The starting design is a nanobody that lies across the strands and loops of its target, the large ribosomal subunit protein eL33 from the DPANN group, touching it with all three CDR loops and part of the framework.

Target sequence: MTKGIVVQFRRGRKTIKEKHFLLDVGAKDRPSALKLVGSSVLWKSTGGKEIKGEIKSAHGNKGLVRAIFERGLPGQAVTTEVEVSGSGTETKEKKGEKK

Starting nanobody: QLQLVESGGGLVQPGGSLRLSCEASGFISEILSDYWYRQAPGKQRELVAFILRGGSAFYADSVKGRFTISRDNAKNTVYLQMNSLRPEDTAIYYCVTRARVGDYNDVYWGKGTPVTVSS

Modelled complex:
Amino acid sequence: MTKGIVVQFRRGRKTIKEKHFLLDVGAKDRPSALKLVGSSVLWKSTGGKEIKGEIKSAHGNKGLVRAIFERGLPGQAVTTEVEVSGSGTETKEKKGEKK
Amino acid sequence: QLQLVESGGGLVQPGGSLRLSCEASGFISEILSDYWYRQAPGKQRELVAFILRGGSAFYADSVKGRFTISRDNAKNTVYLQMNSLRPEDTAIYYCVTRARVGDYNDVYWGKGTPVTVSS
Repeated sequence: MTKGIVVQFRRGRKTIKEKHFLLDVGAKDRPSALKLVGSSVLWKSTGGKEIKGEIKSAHGNKGLVRAIFERGLPGQAVTTEVEVSGSGTETKEKKGEKK
Repeated sequence: QLQLVESGGGLVQPGGSLRLSCEASGFISEILSDYWYRQAPGKQRELVAFILRGGSAFYADSVKGRFTISRDNAKNTVYLQMNSLRPEDTAIYYCVTRARVGDYNDVYWGKGTPVTVSS
């Protein structure tokens, strides 16, 4: 599990779709960003509101990704982190393993 | 724990300049990305500029040509040079850093430094 940060500048009317957001997810280049395509993302407000999305593509060659959320994030999301989880690596349920 | 401390804010007249600094301290394996956000009273916080691990810098349209983000890796410090300041630039400016600390890749927020542009 890793955190992404929304790197959305103030919207121009034609620059970015209402549900589409750029994220810095710590990927260093486009090949690394492409491995994250299909990953789930989750935005949480401080009040507990949750909005789900998915990484749909790499953006540029510097490791940014584009995610599409089930609805537009509120304006305060430009200052927020999202949780990135799932499919860059297959995850299997593990029965408890202990120390 | 990684800590971020912003400095360099203050009161300045329109047309003036300020240079903000954000120093990261504590246990840090690697600084990955740095961001400057700002929030004016009564408004939502917005991204102003960011710089990726490789040094590529990006800017909001409202500050392009006036603001420059840069990083000094030896000091774990990111700067925001703000020129030709306008009253609309008045806000609290926050430094945000993505860093690897041990095995963790996480995001850290500074407490903010106020900037006021007024006659």

All structures and effects on binding here are computed, not measured, and may be mistaken. Residues are numbered sequentially along each chain, not by an antibody scheme.

The binder's Ser33, Tyr35 and Arg98 converge on target Asp24, each forming a hydrogen bond. Its Tyr35, Leu47 and Phe50 cover a hydrophobic patch formed by target Ile5, Val7 and Phe9, while its Tyr37 and Trp109 rest against target Thr79.

The first mutant changes serine 29 to glutamate, glycine 54 to serine, arginine 98 to leucine and tyrosine 104 to glutamate. Of the old residues, only Arg98 steadily touches the target, forming a salt bridge with Asp24 and meeting Val25 and the Lys3 backbone. The predicted hold on the target is far tighter, and all four mutations are carried forward. Leu98 lies against target Asp24, Ser54 meets target Lys62, and the binder's Arg53 now reaches target Gly26 and Lys28, although some framework contacts disappear. A better-seated CDR2 may contribute, but no single mutation can take the credit.

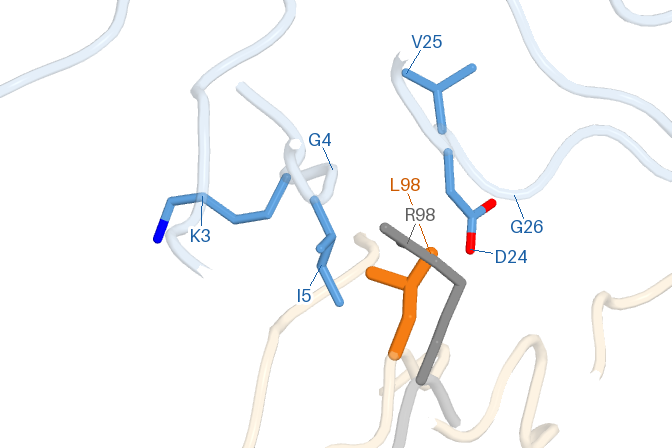
Arginine 98 (gray) to leucine (orange), with target residues including Lys3, Asp24 and Val25 in blue. These views use one predicted model apiece and draw its polar contacts as dashes; some don't hold up in repeat predictions, and the text doesn't count them.

Next, leucine 98, resting on target Asp24, is changed to histidine. This mutant's predicted affinity is far lower than that of the best design so far, so leucine stays. His98 hydrogen-bonds to target Asp24 and the Lys3 backbone. Those bonds may not repay the cost of stripping water from a polar side chain.

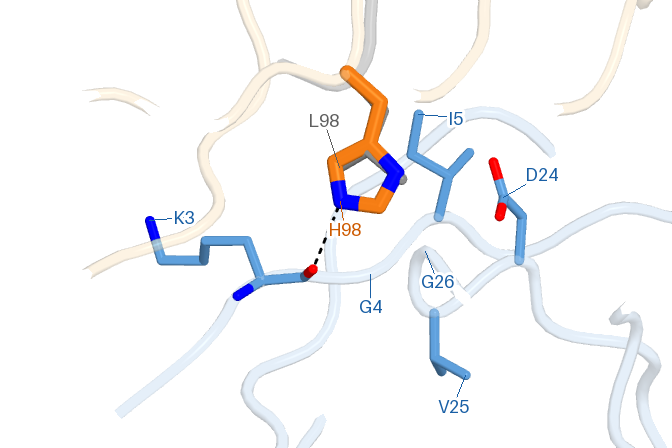
Leucine 98 to histidine, beside target Lys3, Asp24 and Val25.

The binder's Val107 touches target Ile5 and Glu81. Changing valine 107 to tryptophan greatly decreases the computed affinity, and valine is retained. The tryptophan meets target Lys3 and hydrogen-bonds to Glu81 but leaves Ile5, while binder Leu98 loses target Asp24. The large ring probably disturbs the fit of CDR3.

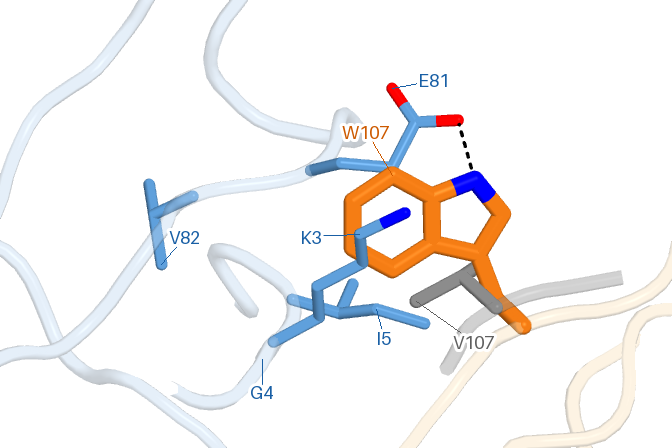
Valine 107 to tryptophan, with target Lys3, Ile5 and Glu81.

In the best design so far, Phe58 only grazes target Lys62. For this binder, changing phenylalanine 58 to glutamate is predicted to help binding, and the mutation is kept. Glu58 lies against target Phe9. Its charge may suit a surface bearing lysines, but no salt bridge appears, so the reason is uncertain.

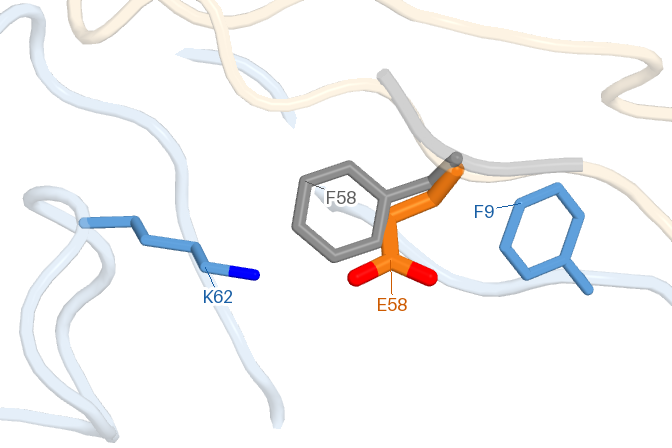
Phenylalanine 58 to glutamate, near target Phe9 and Lys62.

The binder is next altered by changing leucine 32, which brushes target Gly26, to glycine. Its modelled grip is loosened, and leucine remains. Gly32 has no steady contact, although CDR3 gains a few. Glycine may make CDR1 more flexible and thus costlier to hold in place.

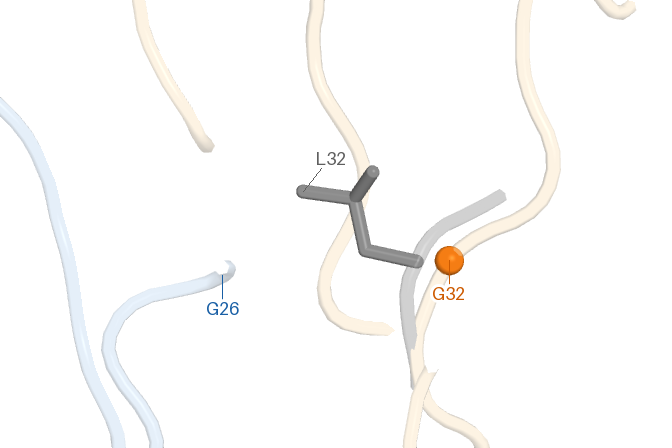
Leucine 32 to glycine, beside target Gly26.

Another mutant changes tyrosine 35 to histidine, leucine 52 to alanine, arginine 53 to proline and serine 54 to aspartate. On the target, the tyrosine touches Ile5, Val7 and Asp24, the leucine Asp24 and Leu64, the arginine Gly26 and Lys28, and the serine Lys62. The expected hold is far looser, and the set is discarded. The mutant cannot be placed reliably on the target; removing so many contacting side chains at once is a plausible cause.

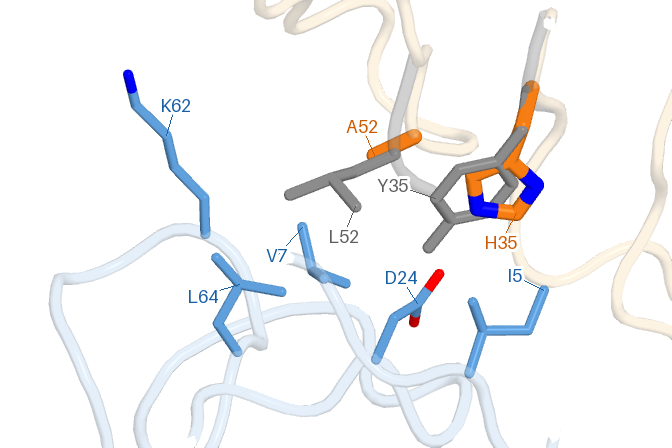
Tyrosine 35 to histidine and leucine 52 to alanine, laid onto the earlier pose with target Ile5, Val7, Asp24 and Leu64.

Serine 33, a hydrogen-bond partner of target Asp24, is changed to tyrosine. The computed affinity is much lower than that of the best design so far, and serine stays. No dependable bound structure emerges. The ring is probably too large for a space that suits serine.

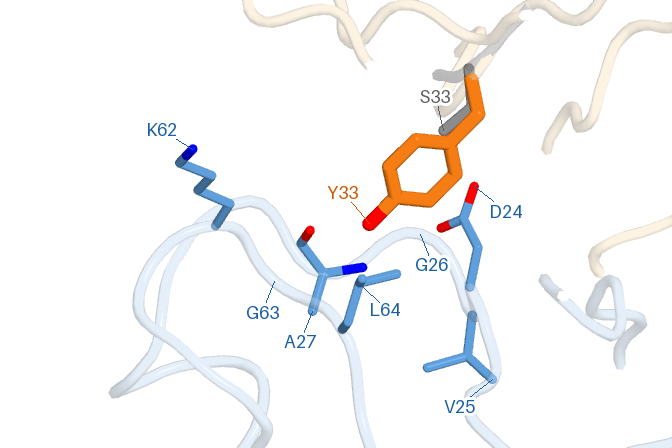
Serine 33 to tyrosine, laid onto the earlier pose near target Asp24, Gly26 and Leu64.

The next mutant changes leucine 52 to lysine, serine 56 to glycine, glutamate 58 to leucine and glutamate 104 to methionine. On the target, the leucine touches Asp24 and Leu64, the serine Lys62, and the first glutamate Phe9; the second skims Met1 and Thr2. Together the mutations sharply decrease predicted affinity, and none is kept. Lys52 forms a salt bridge with target Asp24 but leaves Leu64, and binder positions 53, 56 and 58 lose their contacts. One new ion pair apparently cannot make up for a less engaged CDR2.

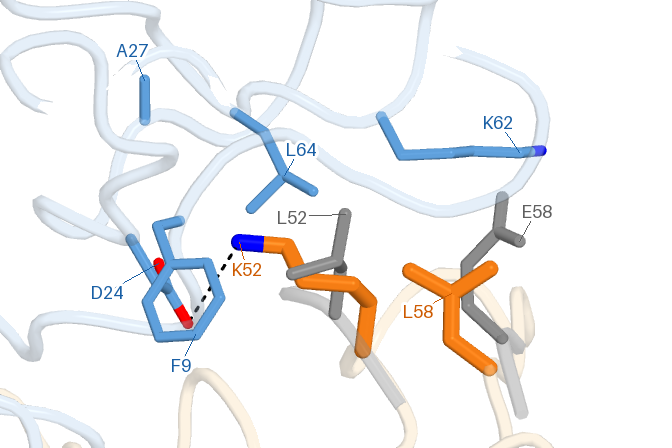
Leucine 52 to lysine and glutamate 58 to leucine, with target Phe9, Asp24, Lys62 and Leu64.

The binder's Asp106 forms a salt bridge with target Lys3. Changing aspartate 106 to asparagine is predicted to help binding, and this mutant becomes the best design so far. Asn106 hardly reaches Lys3, but binder Leu47 now rests on target Val78, and binder Trp109 on target Glu81. In the starting design the aspartate sits close to Glu81, so removing its charge may relieve a repulsion that outweighs the salt bridge.

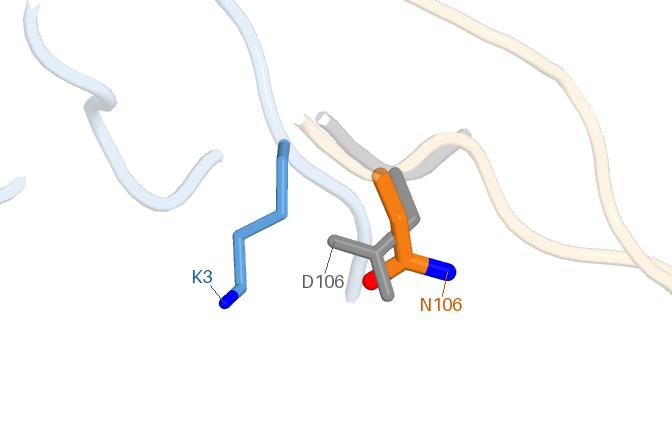
Aspartate 106 to asparagine, beside target Lys3.

The binder is then altered by changing leucine 52 to tryptophan, arginine 53 to tyrosine, glutamate 58 to tryptophan and valine 107 to glutamate. On the target, the leucine meets Asp24, Lys62 and Leu64, the arginine Gly26 and Lys28, the glutamate Phe9, and the valine Ile5 and Glu81. The predicted grip is greatly loosened, and the mutations are dropped. With no trustworthy structure, crowding in CDR2 and repulsion from target Glu81 remain only possible explanations.

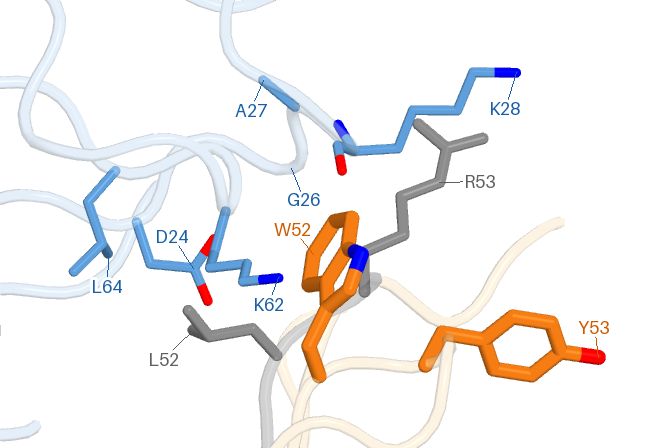
Leucine 52 to tryptophan and arginine 53 to tyrosine, laid onto the earlier pose with target Asp24, Lys28 and Leu64.

A related mutant changes leucine 52 to arginine, and arginine 53, glutamate 104 and asparagine 105 each to tyrosine. The first two have the contacts just described; Glu104 brushes target Met1 and Thr2, and Asn105 hydrogen-bonds to target Thr2, Lys3 and Val25. Its modelled affinity is far below that of the best design so far, which stands. Again the binding arrangement is unresolved, and the damage could lie in either loop.

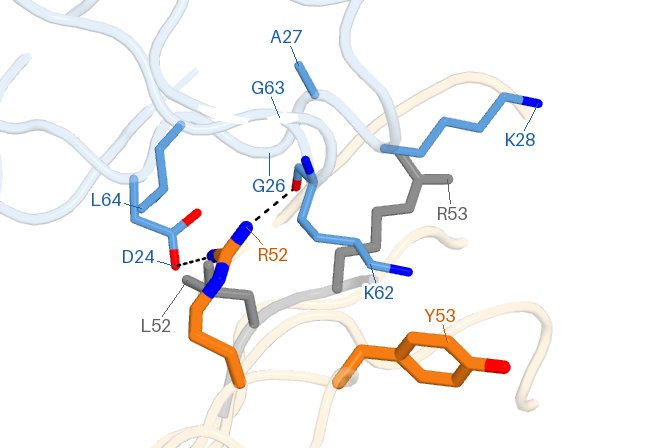
Leucine 52 to arginine and arginine 53 to tyrosine, near target Asp24, Gly26, Lys28 and Lys62.

The binder's Tyr59 lightly touches target Phe9. Changing tyrosine 59 to tryptophan leaves predicted affinity about the same, so tyrosine is retained. The larger ring also just skims Phe9, suggesting a position too peripheral to matter much.

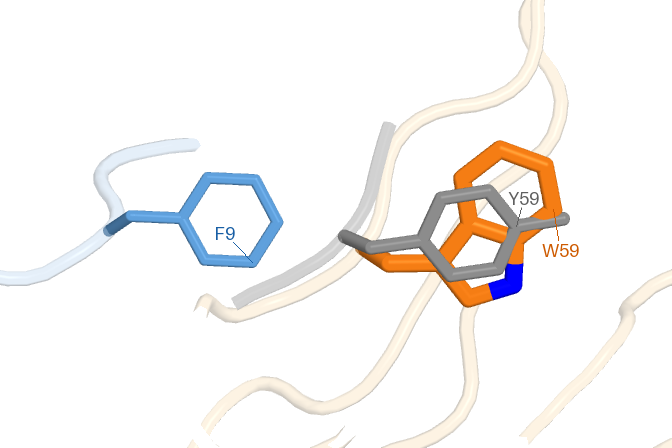
Tyrosine 59 to tryptophan, near target Phe9.

Serine 33, with its hydrogen bond to target Asp24, is now changed to proline. For this binder, the mutation is expected to hinder binding severely, and it is rejected. The model settles on no reliable complex. Proline lacks the hydroxyl and restricts the backbone, and either could be responsible.

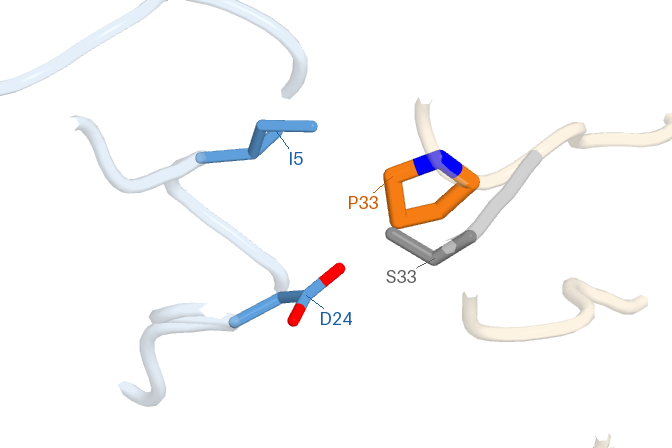
Serine 33 to proline, with target Ile5 and Asp24.

The binder is altered by changing asparagine 106, which grazes target Lys3, to serine. Its computed grip is kept much as it was, and asparagine stays. Serine makes the same faint contact, consistent with the idea that losing the negative charge is what matters here.

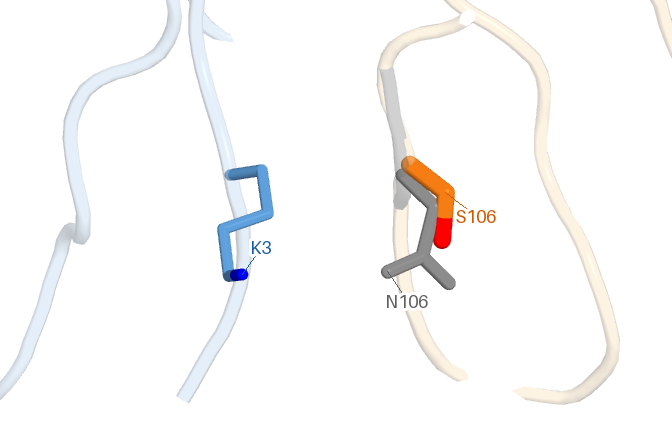
Asparagine 106 to serine, beside target Lys3.

Tyrosine 59, at the edge of target Phe9, is changed to phenylalanine. The predicted hold is neither clearly tighter nor looser, and the mutation is not adopted. Phe59 has no steady contact, and binder Leu52 slips off target Asp24. The tyrosine hydroxyl seems to contribute little.

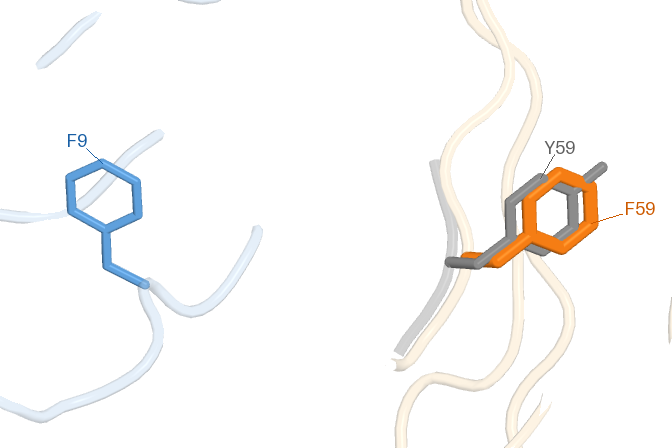
Tyrosine 59 to phenylalanine, near target Phe9.

Tyrosine 35, which covers target Ile5 and Val7 and hydrogen-bonds to Asp24, is changed to alanine. The mutant's predicted affinity is lower than that of the best design so far, so tyrosine remains. Ala35 makes no steady contact, and several framework contacts rearrange. The loss likely reflects tyrosine's double role, with a ring for the hydrophobic patch and a hydroxyl for the carboxylate.

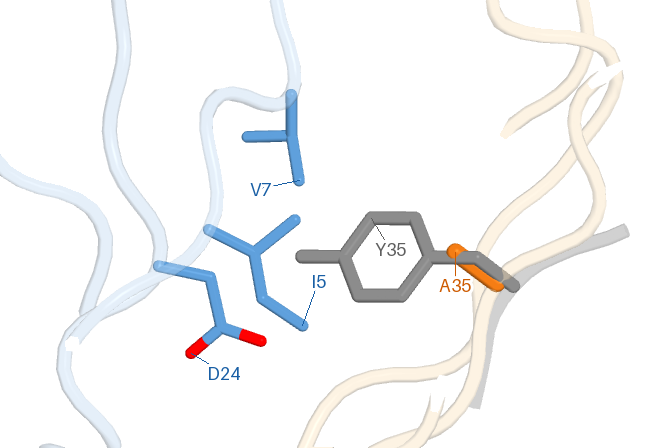
Tyrosine 35 to alanine, with target Ile5, Val7 and Asp24.

The binder's Ser54 touches target Lys62 and hydrogen-bonds to its backbone. Changing serine 54 to lysine does not appreciably alter the computed affinity, and serine is kept. Lys54 lies against target Lys28 instead. Binder Leu52 loses contacts while binder Arg45 gains some, so the changes may roughly cancel.

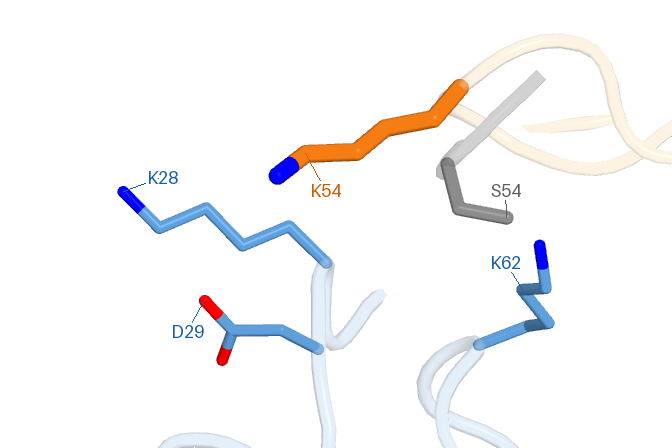
Serine 54 to lysine, with target Lys28, Asp29 and Lys62.

A further mutant changes leucine 32 to phenylalanine, leucine 52 to isoleucine, serine 56 to lysine and asparagine 106 to aspartate. On the target, the first leucine brushes Gly26, the second meets Asp24, Lys62 and Leu64, the serine touches Lys62, and the asparagine grazes Lys3. The combination is predicted to hinder binding greatly and is discarded. Ile52 keeps only target Lys62, binder Arg53 loses its contacts, and Asp106 regains its salt bridge but sits near target Glu81. Both poorer CDR2 packing and renewed repulsion may contribute.

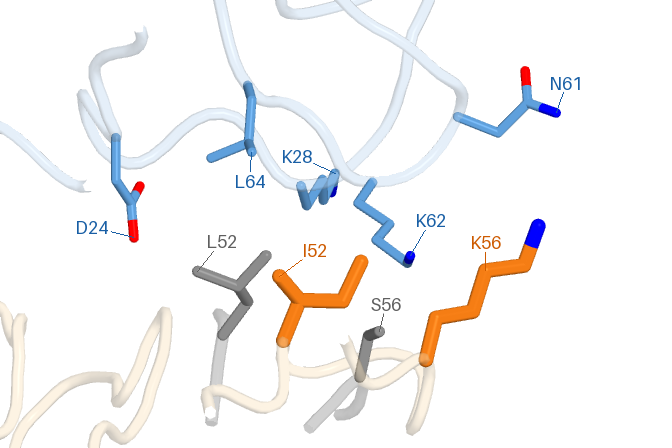
Leucine 52 to isoleucine and serine 56 to lysine, near target Asp24, Lys62 and Leu64.

The best design overall carries Glu29, Ser54, Glu58, Leu98, Glu104 and Asn106. It is predicted to bind far better than the starting nanobody, and its interface is modelled with confidence.

Final nanobody: QLQLVESGGGLVQPGGSLRLSCEASGFIEEILSDYWYRQAPGKQRELVAFILRSGSAEYADSVKGRFTISRDNAKNTVYLQMNSLRPEDTAIYYCVTLARVGDENNVYWGKGTPVTVSS

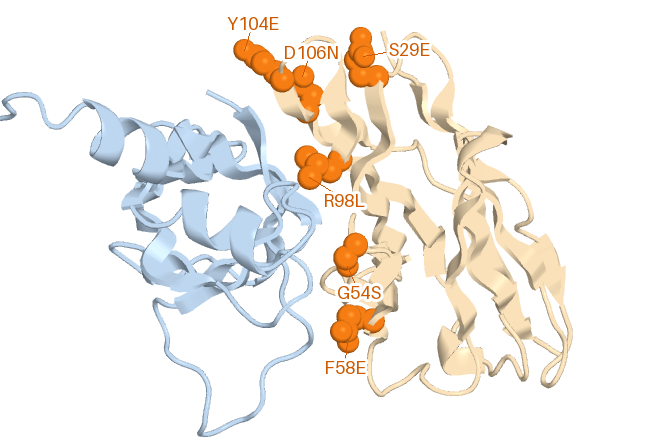
The final complex, with the target pale blue, the binder pale orange and side chains that differ from the start as orange spheres.

The predictions favor a binder that surrounds target Asp24 with uncharged side chains: a small hydrogen-bonding serine at 33, a tyrosine at 35 that also covers target Ile5 and Val7, and a leucine at 98. They also favor compact valine at 107, neutral asparagine or serine at 106, and glutamate over phenylalanine at 58. The binder's Leu52, Arg53 and Asn105 appear worth preserving, although they are only ever changed alongside other residues. Its Tyr37, Arg45, Leu47, Phe50 and Trp109, never varied, complete the interface around target Phe9 and Thr79, while positions 54 and 59 tolerate the single substitutions tried.

The predictions disfavor bulky rings at binder positions 33 and 107, proline at 33, glycine at 32, alanine at 35, histidine at 98 and a negative charge at 106. On this surface, they tend to favor a good fit over an extra hydrogen bond or salt bridge.